Q: The target is an HTH arsR-type domain-containing protein from Archaea.

Its sequence is: MADTFDREKVVDCMFDPVTSSILAELEDGEKTCSSLAQQASISESEVLERLSYLIEHEFIIKNTDGETTLSANSEKLSSIVESGDNFDETISSLEKMDSYLN

The starting nanobody is: DVQLVESGGGLVQPGGSLRLSCAASGFTFSDSNMGWFRQAPGKEREFIGAILGSGGEIFYAISEKGRFTISRDNSKNTLYLQMNSLRPEDTAVYYCAKWTISPWGTAQINHYWGQGTLVTVSS

Backbone model:
């Protein structure tokens, strides 16, 4: 079944100042939940709570093999704020690249 | 050299309206993502809404839908927040912010903030 999410909820998470600071740390790659919590001055459970909708819909990938780590799906996150572009962009992106190269 | 200056705050009675302004300089205003945030005493800073540089799409926090309207005037380099039906819980310092779109859209929103303008809603 295709993943369905509420764009307004995602935007609300992304623009929340605490959540956005956590997302900014993930720009550099995967991070432990403990390091994210320390940098944001909140608990690990609060990090996970604030990111829960993004994790549920795979904007954030949680790995629990050993110490919990988080990483960002940068393309999916960027698609939310780039003028509301359609999520089935793969064919459109290939057509743009082809036309750009000609 | 980026400057954001909020104004228009003050004392207003419940049910009243205020329009806040954010005068901007030091950057290309029409291409910038900008937004409004607020911070009530003892609370975390809270997202109100944003306007994107590309395409001009406007997003509002779910909790603020219907009472607040964001607009901008590119000829005056000014961002506006129209607040209607104000309530005591809207009492806060209101901040204008600017950011550059990162691959995930939010990484830089804490980079540029104005000084804030105080809105007090009290009978």
């Amino acid at each position: 079944m295709a993943d369905t999410f509420d764009r307004e909820k995602v935007v609300d998470c992304m623009f929340d100042p605490v959540t956005s600071s956590i997302l900014a740390e993930l720009e550099d790659g995967e991070k432990t939940c403990s390091s994210l919590a320390q940098q944001a001055s909140i608990s690990e459970s609060e990090v996970l709570e604030r990111l829960s909708y993004l994790i549920e819909h795979e904007f954030i990938i949680k790995n629990t093999d050993g110490e919990t780590t988080l990483s960002a799906n940068s393309e999916k996150l960027s698609s939310i704020v780039e003028s509301g572009d359609n999520f089935d962009e793969t064919i459109s992106s290939l057509e743009k690249m082809d036309s750009y190269l000609n | 050299d980026v400057q954001l200056v909020e104004s228009g705050g003050g004392l207003v009675q419940p049910g009243g309206s205020l329009r806040l302004s954010c005068a901007a300089s030091g950057f290309t205003f029409s291409d910038s993502n900008m937004g409004w945030f607020r911070q009530a005493p003892g609370k975390e800073r809270e997202f109100i809404g944003a306007i994107l540089g590309s395409g001009g799409e406007i997003f509002y926090a779910i909790s603020e839908k219907g009472r607040f309207t964001i607009s901008r005037d590119n000829s005056k380099n000014t961002l506006y927040l129209q607040m209607n039906s104000l309530r005591p819980e809207d009492t806060a310092v209101y901040y204008c912010a600017k950011w550059t779109i990162s691959p995930w859209g939010t990484a830089q929103i804490n980079h540029y903030w104005g000084q804030g303008t105080l809105v007090t809603v009290s009978s």

A: Every structure and binding outcome here is computed rather than measured.

Q: Numbering each chain sequentially, what happens with leucine in place of Trp104, in the binder's CDR3 loop?

A: The starting design, our template, has no reliable pose, so the contacts of Trp104 are unknown. The replacement is predicted to be harmless but no help, and the template stays. The pose remains uncertain, which suggests that a smaller hydrophobic side chain is not enough.

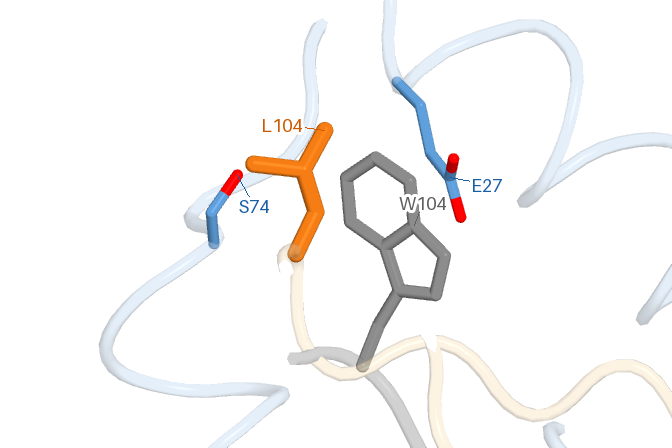
Leucine in place of Trp104 near target Glu27 and Ser74, with the old binder laid onto the new pose, the old side chain gray, the new one orange and target residues blue. These views use one predicted model apiece and draw its polar contacts as dashes; the discussion ignores those that don't recur across predictions.

Q: What about glycine in place of Leu52, in CDR2?

A: Leu52 has no known partners either. This design is less likely to bind, by the model, and is set aside. Glycine may loosen the loop, but there is no dependable pose to support that explanation.

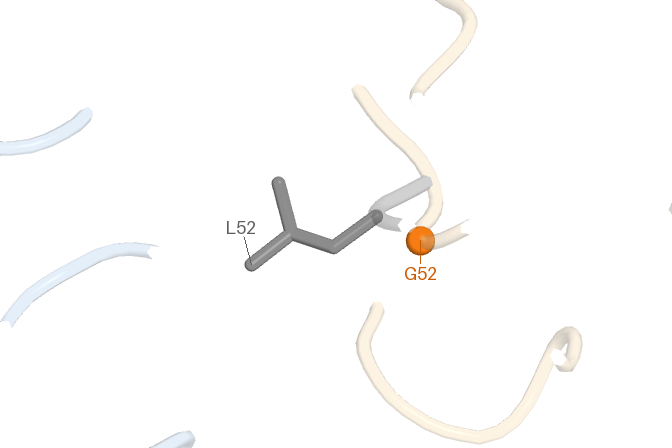
Glycine in place of Leu52, with the old binder laid onto the new pose and no target residue near enough to draw.

Q: And leucine in place of Pro103, in CDR3?

A: What Pro103 touches is likewise unclear. The result is a predicted loss, so proline stays. The binder still cannot be placed with confidence; possibly the rigid proline ring helps shape the loop.

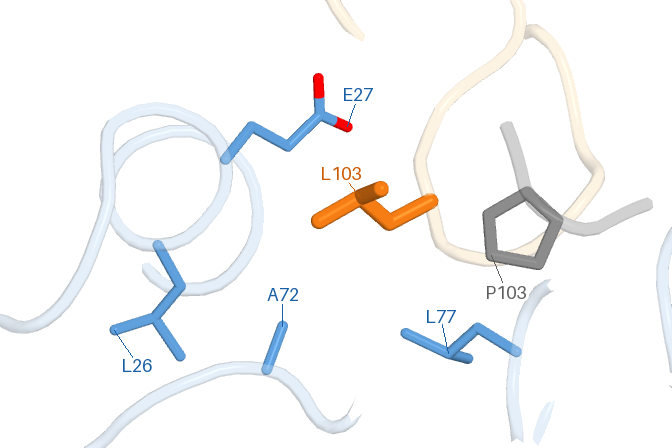
Leucine in place of Pro103 near target Leu26, Glu27, Ala72 and Leu77, with the old binder laid onto the new pose.

Q: How does isoleucine in place of Gly105, in the same loop, fare?

A: No contacts can be assigned to Gly105 in this template. Predicted binding is essentially unchanged, and glycine is kept. The added hydrophobic bulk leaves the pose unresolved.

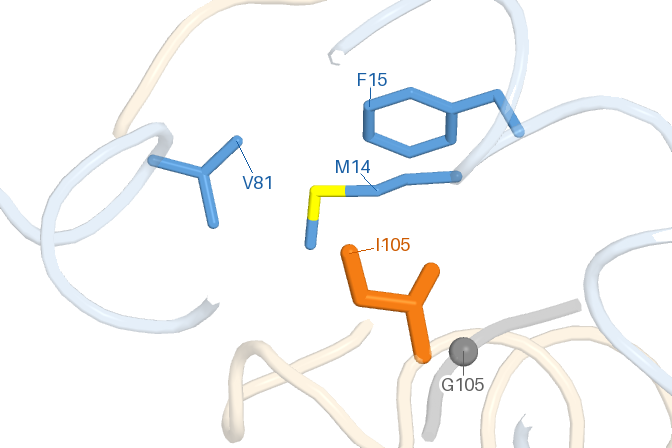
Isoleucine in place of Gly105, with target Met14, Phe15 and Val81.

Q: What does serine in place of Trp104 do?

A: The partners of this CDR3 tryptophan are unknown, as before. The design is far more likely to bind, by the model, and becomes the template. It has a confident pose, in which Ser104 hydrogen-bonds to target Glu27 through its side chain and backbone. A small hydrogen-bond donor probably suits that carboxylate better than bulky tryptophan or nonpolar leucine.

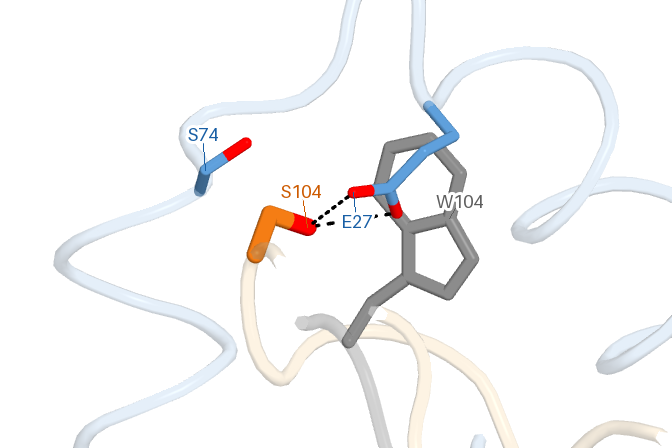
Serine in place of Trp104 near target Glu27 and Ser74, with the old binder laid onto the new pose.

Q: On that template, what about threonine in place of Ser104?

A: Ser104 is hydrogen-bonded to target Glu27, and this replacement is predicted to be harmful, so serine stays. The pose shifts, and Thr104 only grazes target Glu27, Ser74 and Ser78. Threonine keeps a hydroxyl, but its extra methyl group close to the backbone may spoil the bonding geometry.

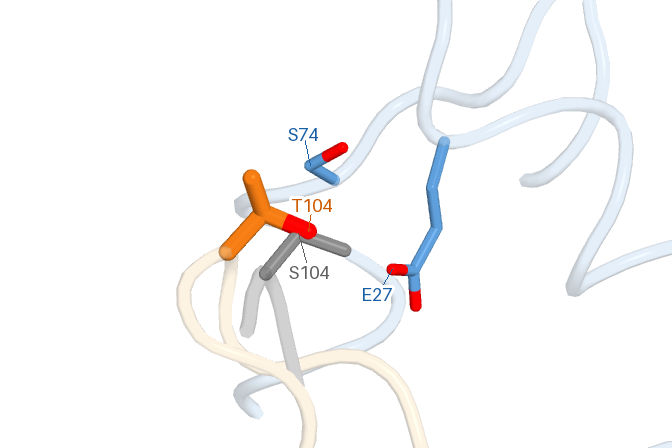
Threonine in place of Ser104, with target Glu27 and Ser74.

Q: And next door, serine in place of Pro103?

A: Pro103 lightly brushes target Glu27 and Phe87. The design shows a predicted loss and is dropped. Ser103 makes only faint contact with target Glu27 and Ser74, and the binder moves. Its Lys65 now meets target Glu8, but Ser102 and Ser104 lose their hydrogen bonds to target Glu27. Since leucine is also unfavorable here, proline probably serves to hold its neighbors in position.

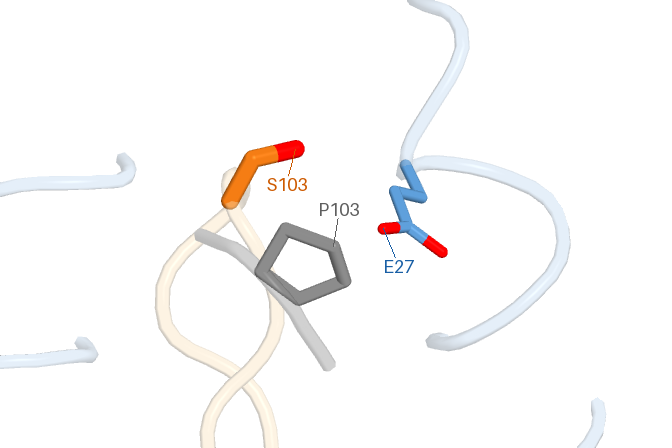
Serine in place of Pro103, with target Glu27.

Q: What comes of asparagine in place of Ser104?

A: Serine's partner is again target Glu27. The replacement is predicted to be harmless, with no clear gain, so the template keeps serine. Asn104 preserves the Glu27 bonds, adds a hydrogen bond to the backbone of target Leu23 and rests against target Glu27 and Ala72. Binder Pro103, Thr106 and Asn110 also gain contacts with target Glu27, Met14 and Pro17, respectively. Bonding to Glu27 seems to matter more than these extras.

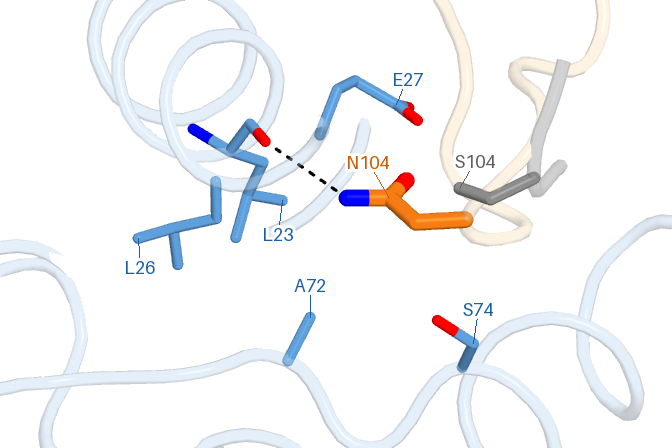
Asparagine in place of Ser104, with target Leu23, Leu26, Glu27, Ala72 and Ser74.

Q: How about aspartate in place of Ser102, also in CDR3?

A: Ser102 hydrogen-bonds to target Glu27 too. The predicted loss is large, and serine is retained. No reliable pose remains, plausibly because a hydrogen-bond donor gives way to a negative charge facing another negative charge.

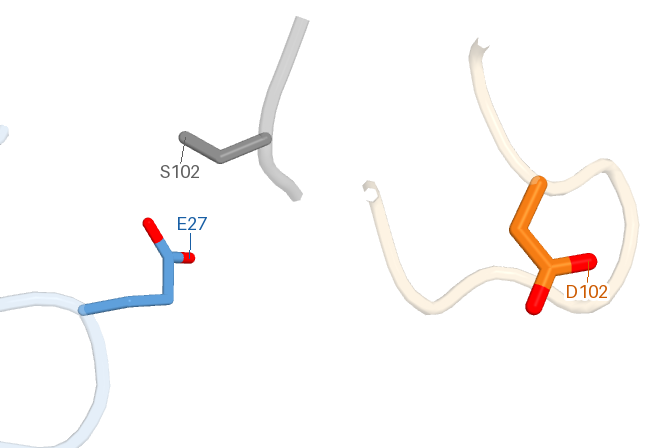
Aspartate in place of Ser102 near target Glu27, with the variant laid onto the template's pose.

Q: Back in CDR2, what about phenylalanine in place of Leu52?

A: In this template Leu52 just reaches target Val81. The design is far less likely to bind, by the model, so leucine stays. Phe52 lies against target Val11, Phe15 and Val81, and binder Phe59 meets target Glu8. But the pose shifts: binder Phe37 leaves target Pro17, and binder Glu44 loses its salt bridge to target Arg50, though it also escapes the like charge of target Glu46. The ring may win local packing at the expense of the framework's fit.

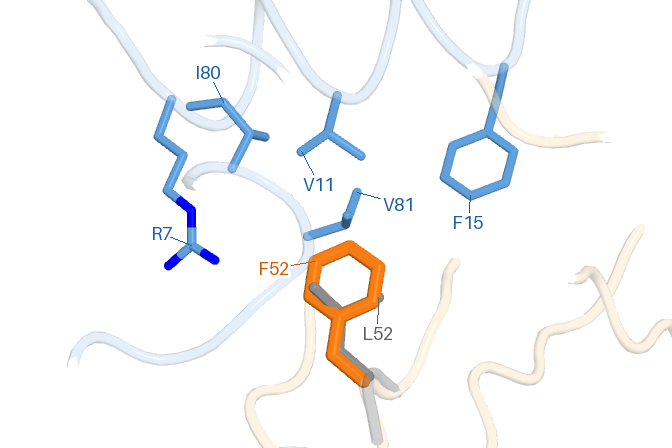
Phenylalanine in place of Leu52 near target Arg7, Val11, Phe15, Ile80 and Val81, with the old binder laid onto the new pose.

Q: What happens with isoleucine in place of Gln108, in CDR3?

A: Gln108 sits against target Phe15 and has a backbone hydrogen bond to target Ser20. The replacement is predicted to be helpful, and this design, carrying Ser104 and Ile108, becomes the template. In an adjusted pose, Ile108 nestles among target Met14, Phe15 and Val81, while binder Trp99 also reaches Val81. A nonpolar side chain likely suits this hydrophobic patch well enough to outweigh the lost hydrogen bond.

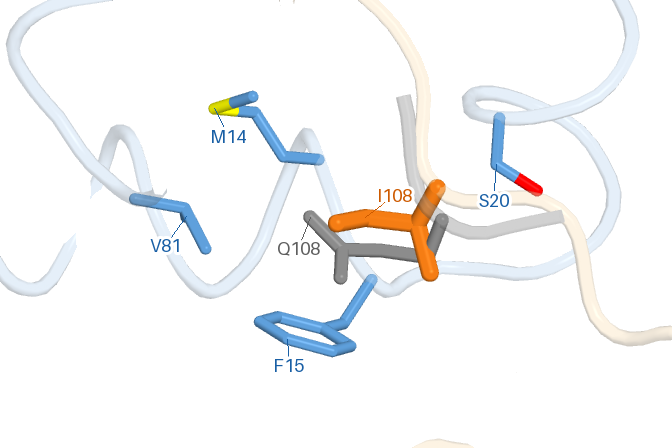
Isoleucine in place of Gln108, with target Met14, Phe15, Ser20 and Val81.

Q: And valine in place of Ile101, in the same loop?

A: Ile101 leans on target Val81. Removing a single carbon brings a large predicted loss, so isoleucine stays. Val101 touches target Val81 and Glu82, but the binder repositions. Its Phe59 trades target Phe15 and Val81 for Arg7, its Phe37 trades target Pro17 for Phe15, and its Ile62 gains a backbone hydrogen bond to target Glu8. The longer side chain may keep the binder seated with Phe59 on the hydrophobic patch.

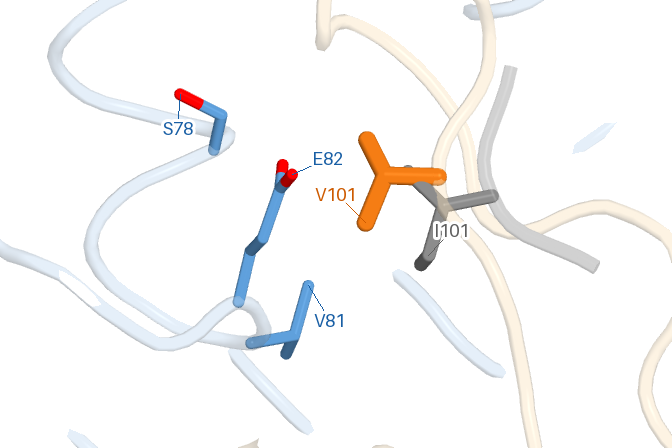
Valine in place of Ile101, with target Ser78, Val81 and Glu82.

Q: What does serine in place of Ile108 do?

A: Ile108 contacts target Met14, Phe15 and Val81. The replacement is predicted to be very harmful and is not kept. The model no longer settles on a pose. Serine is probably too short and polar to cover a patch that even glutamine partly reaches.

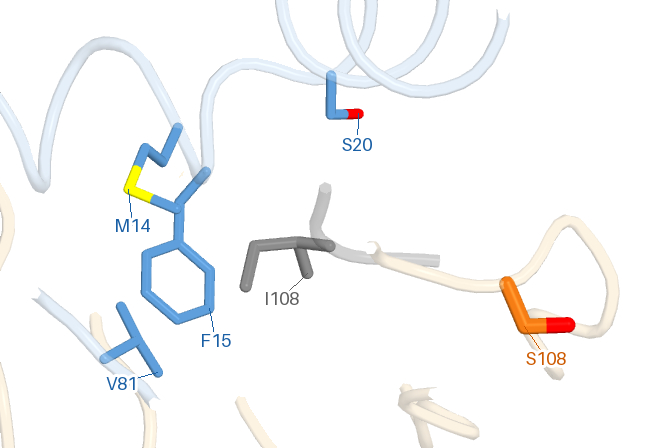
Serine in place of Ile108 near target Met14, Phe15, Ser20 and Val81, with the variant laid onto the template's pose.

Q: How does leucine in place of Phe59, in CDR2, fare?

A: Phe59 spans target Val11, Phe15 and Val81. By the model, this design is much less likely to bind, and the template stands. Leu59 keeps target Val11 and Phe15 but misses Val81. Binder Leu52 picks up that valine, while Trp99 loses it and Ile108 loses target Met14. The broad aromatic ring appears to support packing across the patch in a way leucine cannot.

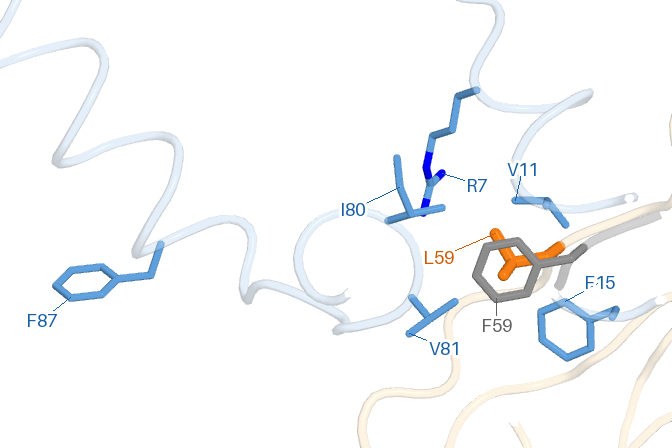
Leucine in place of Phe59, with target Arg7, Val11, Phe15, Ile80, Val81 and Phe87.

Q: What about arginine in place of Gly105, in CDR3?

A: Gly105 now skims target Met14, Leu77 and Ser78. The outcome is a predicted loss, so glycine remains. Arg105 packs against and hydrogen-bonds to target Ser78, and forms a salt bridge with target Glu82. Binder Phe37, Phe59 and Ile101 gain contacts with target Phe15, Arg7 and Ser78, respectively. However, Phe59 loses target Phe15, Ile101 loses target Val81, and Thr106 loses target Leu77. The new polar bonds probably do not repay the disturbed hydrophobic packing.

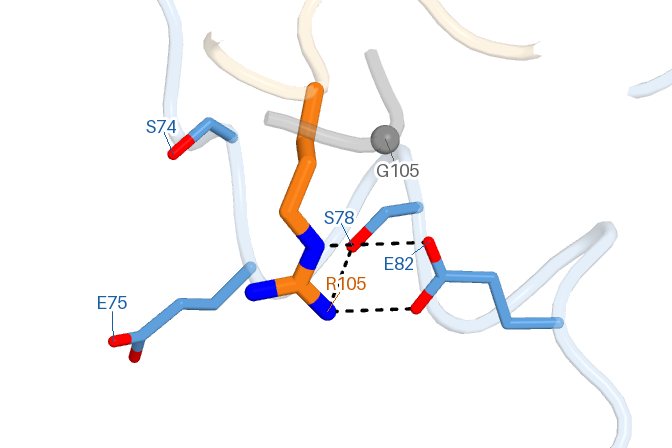
Arginine in place of Gly105, with target Ser74, Glu75, Ser78 and Glu82.

Q: And valine in place of Ser54, in CDR2?

A: Ser54 has no consistent contact with the target. Even so, the predicted loss is large, and serine stays. Val54 finds no lasting partner either, but the pose shifts, bringing binder Leu52 against target Val81 and Glu82, and binder Phe59 against target Arg7. These contacts do not explain the loss.

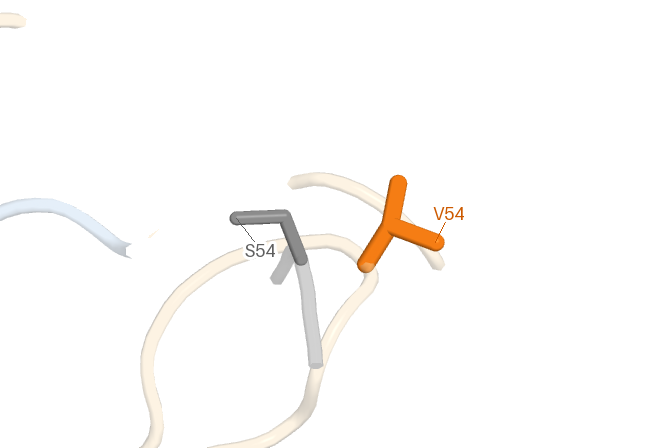
Valine in place of Ser54, with the old binder laid onto the new pose and no target residue near enough to draw.

Q: Which design ranks highest overall?

A: It is the one with serine in place of Trp104 and isoleucine in place of Gln108. Its predicted interface is confident, and by the model it is far more likely to bind than the start.

Its sequence is: DVQLVESGGGLVQPGGSLRLSCAASGFTFSDSNMGWFRQAPGKEREFIGAILGSGGEIFYAISEKGRFTISRDNSKNTLYLQMNSLRPEDTAVYYCAKWTISPSGTAIINHYWGQGTLVTVSS

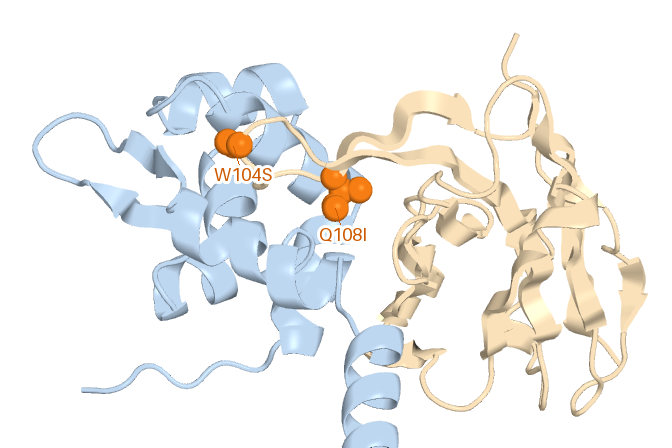
The whole final complex, with the target pale blue, the binder pale orange and the changed side chains, Ser104 and Ile108, as orange spheres.

Q: What does this target want from a binder?

A: The predictions favor close nonpolar cover of target Val11, Met14, Phe15 and Val81. On the binder, that means an aromatic ring at 59 and isoleucine at 101 and 108, joined by Phe47, Ala50 and Trp99. They also favor compact hydrogen-bond donors around target Glu27: serine at 102 and serine or asparagine at 104, alongside Thr106, with Pro103 probably shaping the loop.

The modelled interface also sets binder Phe37 against target Pro17, Ala107 against target Leu23 and Ala24, and Ile62 against target Glu8, Lys9 and Asp12. Salt bridges link binder Glu44, Glu57 and Lys65 to target Arg50, Arg7 and Glu8, respectively, although no replacement tests these positions.

The predictions argue against a negative charge at binder position 102, bulky hydrophobic residues or threonine at 104, and smaller side chains on the hydrophobic patch. They also favor keeping Leu52, Ser54 and Gly105, which touch little themselves: phenylalanine at 52 and arginine at 105 add local contacts, but appear to cost more elsewhere in the interface.